The target is hydrogenase maturation factor HypA from a Planctomycetales bacterium.

Target sequence: MHELSIATRVVEIAAEAARDANATKVTAITLRIGVLSAVQEGALQWAFRVAAEGSLLEGAVLRVVQVPLTIFCSVCGETVEPVSVQELACPCCGALSGDVRTGQEMEVDTLTIVDDTDEA

Starting minibinder: NNLANLSVDEKRDVAAIHLRALAREAVEGGVDRVEDAMPANNRLIDRMLRDFGVTDPGLAAQLAGEFTDVFKFLFNKFLAQKRAQ

The predicted pose of the binder on its target:
């Protein structure tokens, strides 16, 4: 399951970062997921709940930010959204580009934590 | 009670309850290879897909794969926990 592999890695990364920050709990996490990753958000949310069980992320809210596909058009000198995923062409000039700049992300963007100062 | 009316996301959450229980029962009962727990996992998944009213073959295959991968994940997690105790 693609989403379970992503969720497992994300929980490992986030738990390590939270421990390095001396967190006692993670309450929210935001992921940047590129459209080319072919992730079904419902499956990812579910996989995350399963993977987070027993970790600092158990019960945390997972926020998914989908990142659109963009290419760099060398003719126009700009980063643009291509005509379609099937045809990586500049919508302004029609030039084809294989220079994908966004749309392949699988990364932790932010964590919201509880640390020792919140335990009064 | 009408599990067929649940959304796919709700069906996943219900499935996780049963998959977790089966994986824990297998490990606590002395099963130490996930392959030996697979017949019970397959029977549980078949029953859940019927109770969920999943008739589309594509969706059924997708959910069966997802449920199986989660079962294996939970089984291996519980087995590791038992061995650490």
């Amino acid at each position: 399951m693609h989403e379970l592999s992503i969720a497992t890695r994300v929980v490992e990364i986030a738990a390590e970062a939270a421990r390095d920050a001396n967190a006692t709990k993670v309450t929210a996490i935001t992921l940047r997921i590129g459209v080319l990753s072919a992730v079904q958000e419902g499956a990812l949310q579910w996989a995350f709940r399963v993977a987070a069980e027993g970790s600092l992320l158990e019960g945390a809210v997972l926020r998914v930010v989908q990142v659109p596909l963009t290419i760099f058009c060398s003719v126009c000198g700009e980063t643009v959204e291509p005509v379609s995923v099937q045809e990586l062409a500049c919508p302004c000039c029609g030039a084809l580009s294989g220079d994908v700049r966004t749309g392949q992300e699988m990364e932790v963007d932010t964590l919201t934590i509880v640390d020792d100062t919140d335990e009064a | 009670n009408n599990l067929a009316n649940l959304s796919v996301d709700e069906k996943r959450d219900v499935a996780a309850i049963h998959l977790r229980a089966l994986a824990r029962e297998a490990v606590e009962g002395g099963v130490d290879r996930v392959e030996d727990a697979m017949p019970a996992n397959n029977r549980l998944i078949d029953r859940m897909l019927r109770d969920f009213g999943v008739t589309d073959p594509g969706l059924a295959a997708q959910l069966a794969g997802e449920f199986t991968d989660v079962f294996k994940f939970l089984f291996n997690k519980f087995l590791a926990q038992k061995r650490a105790q």

All structures and binding effects described here are computed predictions, not laboratory measurements.

Does D13→G + E66→K in the binder improve, impair or maintain binding? It likely impairs it severely. In the parent sequence, D13 forms a salt bridge with target R49 and E66 rests against target M1 and W46, whereas the mutant cannot be placed reliably. Glycine removes a charge and may loosen helix 1, while lysine reverses a charge on helix 3. Either could be responsible.

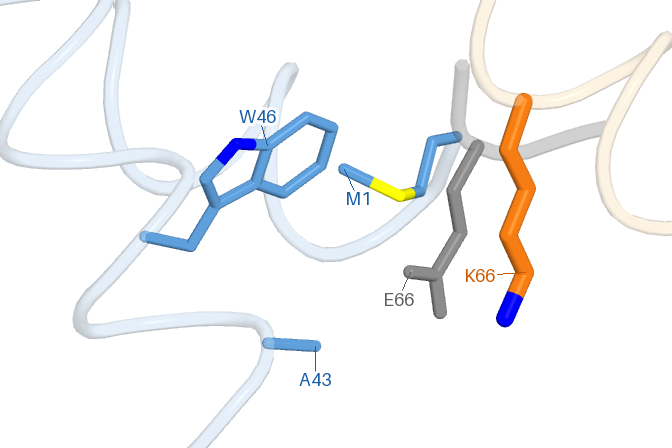
E66→K is shown near target M1, A43 and W46, with the old side chain gray, the new one orange and target residues blue. In every panel, a dashed line is a polar contact in that particular model; only those that persist from model to model count as bonds in the text.

Can the R12→H + V70→A mutant out-bind the parent sequence? No, it is predicted to fall far short. Binder R12 lies against target A43 and W46 and makes a backbone hydrogen bond with W46, while binder V70 covers target W46 and V50. No dependable binding mode remains, perhaps because both shorter side chains leave the tryptophan less enclosed.

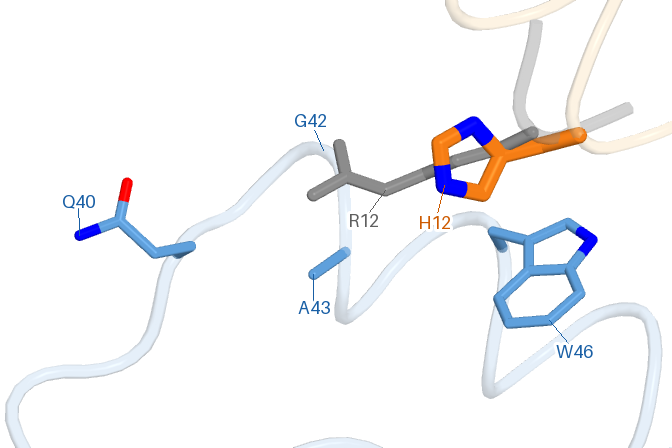
R12→H is shown with target Q40, G42, A43 and W46.

Is binding lost with R12→K? Yes, predicted binding declines. Lysine keeps the packing and backbone hydrogen bond with target W46 but misses A43. Elsewhere, binder A16 loses target W46, and binder F73 picks up target T8. Since the charge is unchanged, arginine's longer reach and flat end probably matter.

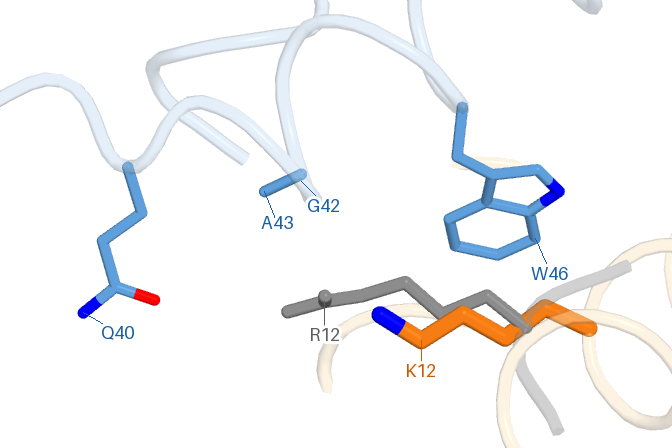
R12→K appears beside target Q40, G42, A43 and W46.

Is Q62→R + D69→N likely to strengthen binding? No, it is expected to weaken it. The new residues still touch target Q40 and M1, respectively, but the hydrogen bonds to Q40 and the M1 backbone disappear. Binder E66 also loses touch with target W46. These losses may explain the decline, though neither replacement is isolated.

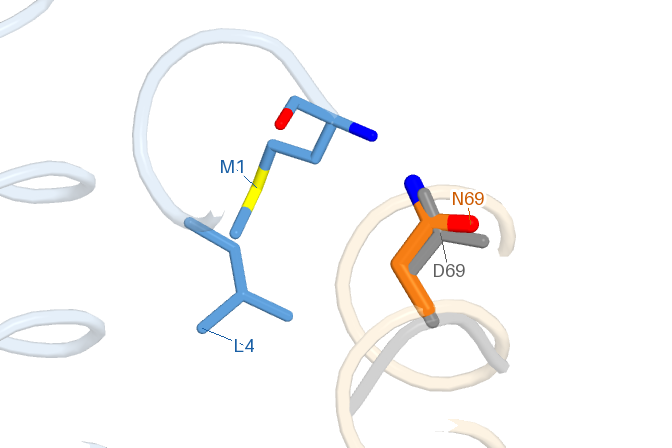
D69→N is shown with target M1 and L4.

Does R12→W help binding, harm it or leave it alone? It likely harms it greatly. Arginine's contacts with target A43 and W46 give way to an uncertain placement of the binder. A rigid indole may not fit where the slender, flexible arginine runs alongside the target's own tryptophan.

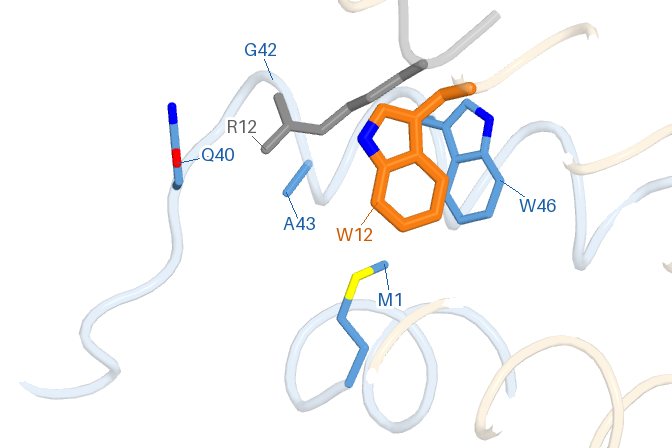
R12→W appears with target M1, Q40, G42, A43 and W46.

Can D69→K bind more tightly than the parent sequence? No, the prediction puts it far behind. The aspartate touches target M1 and hydrogen-bonds to its backbone, but with lysine no convincing complex emerges. M1 begins the target chain, so its positive amino terminus may repel a long, positive side chain.

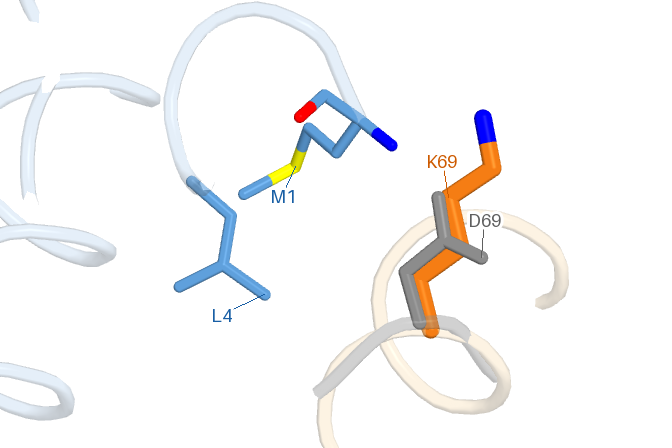
D69→K is drawn beside target M1 and L4.

Does binding suffer with E66→L? Yes, modelled binding drops sharply. Glutamate lies against target M1 and W46, yet leucine, seemingly suited to such hydrophobic neighbors, leaves the binder without a reliable position. This suggests that the negative charge matters, possibly because the target's amino terminus is nearby, and would also fit the earlier lysine result at 66.

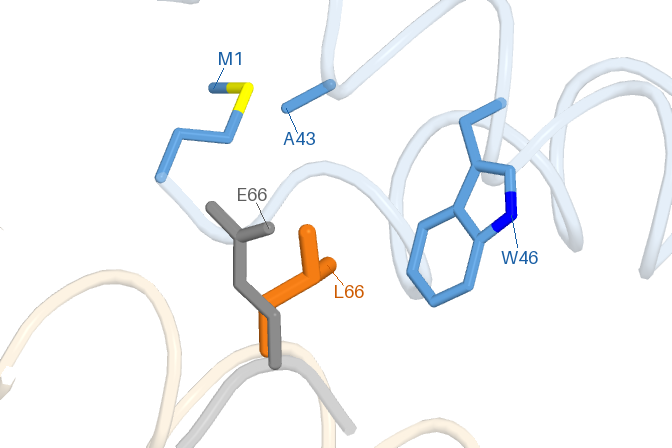
E66→L is shown with target M1, A43 and W46.

Is A21→E likely to strengthen binding? Yes, binding is predicted to improve, and this mutant becomes the parent sequence. Neither alanine nor glutamate at this helix 1 position makes a lasting contact with the target, so the contacts do not explain the gain. An effect on the binder's own fold or charge is possible.

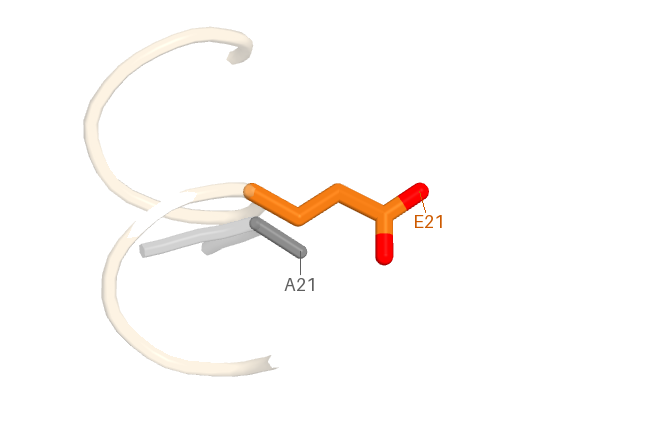
A21→E is shown with no target residue close enough to draw.

Does Q62→Y improve, impair or maintain binding? It likely maintains it, and the parent sequence stays as it is. Glutamine on helix 3 hydrogen-bonds to target Q40, while tyrosine only grazes Q40 and A43. That hydrogen bond therefore seems to contribute little.

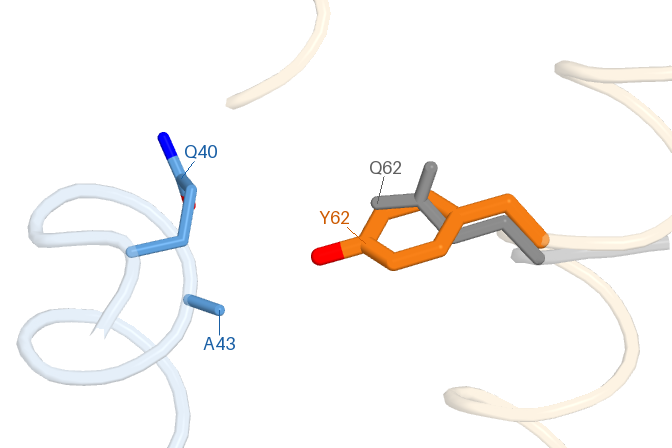
Q62→Y appears beside target Q40 and A43.

Can L74→I + K77→Y out-bind the parent sequence? No, it is expected to be much weaker. On helix 3, L74 sits against target V50 and K77 donates a hydrogen bond to the target E53 backbone, but the mutant has no trustworthy bound arrangement. Isoleucine branches closer to the backbone and tyrosine lacks lysine's flexible, charged tip, so either might spoil the fit.

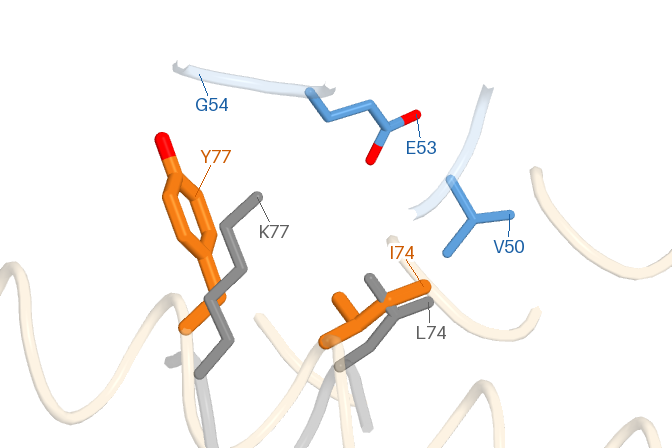
L74→I + K77→Y is shown with target V50, E53 and G54.

Is binding lost with A16→Y + Q62→L? Yes, computed binding declines. Tyrosine keeps alanine's contact with target W46, reaches V50 and hydrogen-bonds to E53, while leucine gives up the link to target Q40. Since that link seemed dispensable with Q62→Y, crowding at binder position 16 is a plausible but unproven cause.

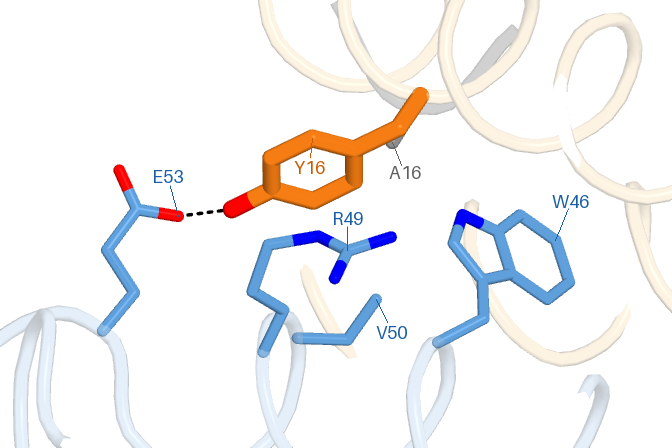
A16→Y is drawn with target W46, R49, V50 and E53.

Is E66→D + D69→A likely to tighten binding? Yes, the prediction improves, and both replacements join E21 in the parent sequence. Both new residues still touch target M1, although position 66 loses target W46 and position 69 loses its hydrogen bond to the M1 backbone. The contacts alone do not account for the gain. Smaller side chains may settle more easily around target M1 while D66 preserves a negative charge, but the credit belongs to the pair.

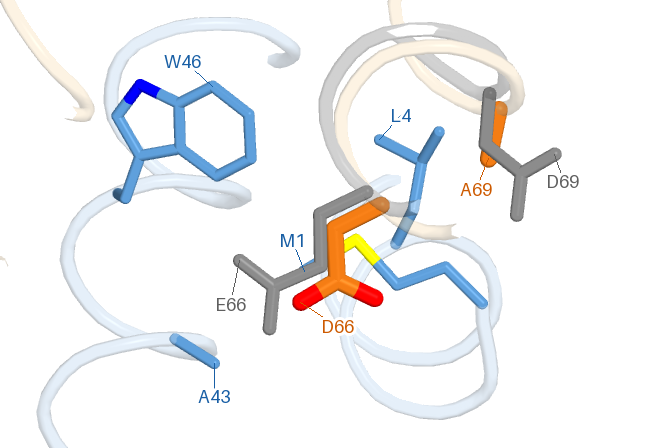
E66→D + D69→A appears with target M1, L4, A43 and W46.

Does Q62→H raise, lower or preserve affinity? It is predicted to preserve it, and the replacement is not carried forward. Histidine merely brushes target Q40 in place of the hydrogen bond, and binder A69 slips away from target M1. As with tyrosine, position 62 appears tolerant.

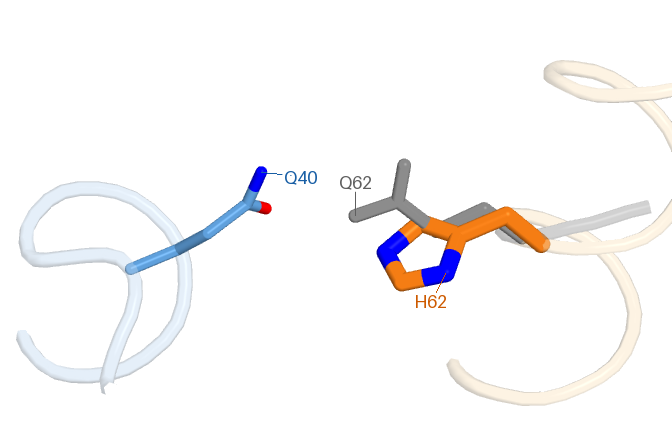
Q62→H is shown beside target Q40.

Can R20→I + F73→Y beat the parent sequence? No, its predicted binding falls far short. Isoleucine cannot form arginine's salt bridge and hardly reaches target E53, while tyrosine retains phenylalanine's contacts with target L4, V50 and A51. The lost salt bridge is the visible suspect, but placing a hydroxyl in a hydrophobic patch could also be costly.

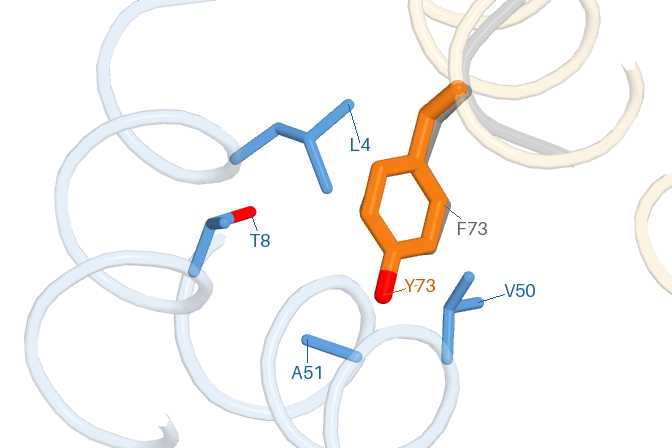
F73→Y appears with target L4, T8, V50 and A51.

Does binding weaken with A16→Q + A69→L? Yes, it is predicted to decline steeply. Glutamine exchanges alanine's packing against target W46 for a hydrogen bond and also touches target V50. Leucine stays against target M1. The contacts show no obvious cause, but both replacements enlarge an alanine and may hold the helices away from the target.

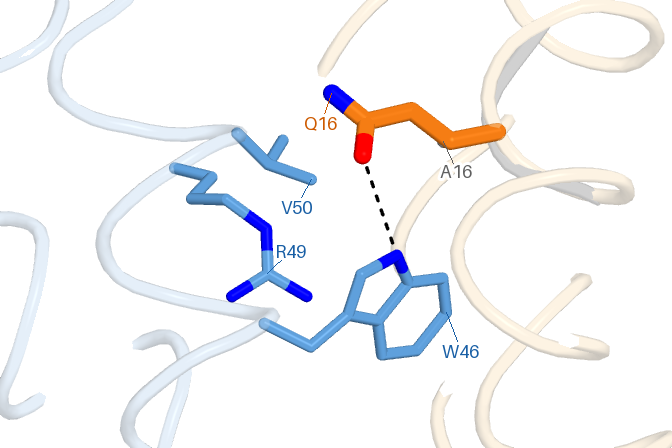
A16→Q is shown with target W46, R49 and V50.

Is F67→A likely to strengthen binding? No, it is expected to weaken it. The phenylalanine ring on helix 3 presses against target W46, which alanine scarcely reaches, and binder A69 also loses target M1. Removing the ring probably leaves a gap beside the tryptophan.

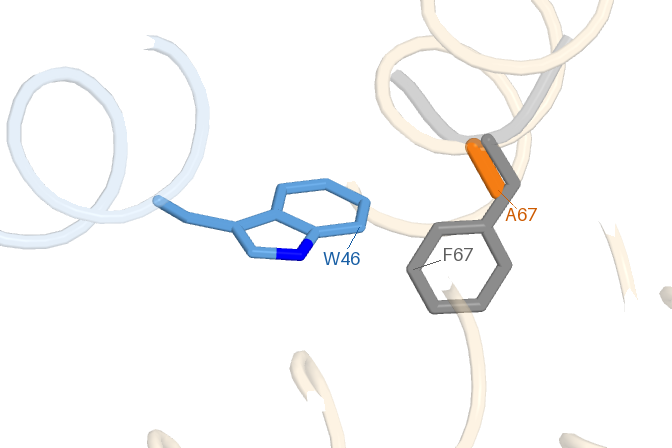
F67→A is drawn beside target W46.

The best design overall carries A21→E + E66→D + D69→A. It is predicted to bind far better than the starting design, and its interface is modelled with confidence.

Final sequence: NNLANLSVDEKRDVAAIHLRELAREAVEGGVDRVEDAMPANNRLIDRMLRDFGVTDPGLAAQLAGDFTAVFKFLFNKFLAQKRAQ

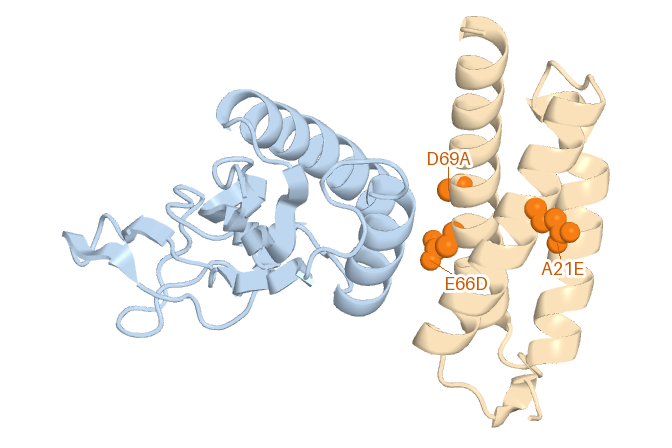
The whole final complex shows the target in pale blue and the binder in pale orange, with side chains that differ from the start as orange spheres.

What does this target want from a binder? The predictions favor a close, largely hydrophobic fit around target W46 and V50, supplied by binder R12 and A16 on helix 1 and F67, V70, F73 and L74 on helix 3. Arginine is preferred to lysine or tryptophan at 12, and phenylalanine to alanine at 67. Around this core, binder D13 and R20 pair with target R49 and E53, and binder K77 holds the E53 backbone. Support for these polar links, for a small residue at 16 and for V70, F73 and L74 comes only from paired replacements.

Beside target M1, the predictions favor an acidic residue at binder position 66 and a small one at 69, best as aspartate with alanine. They also favor glutamate at 21, away from direct contact, while position 62 accepts tyrosine or histidine without gain. They argue against lysine at 69, leucine at 66 and, less certainly, added bulk at 16 or 69, even when it creates new contacts.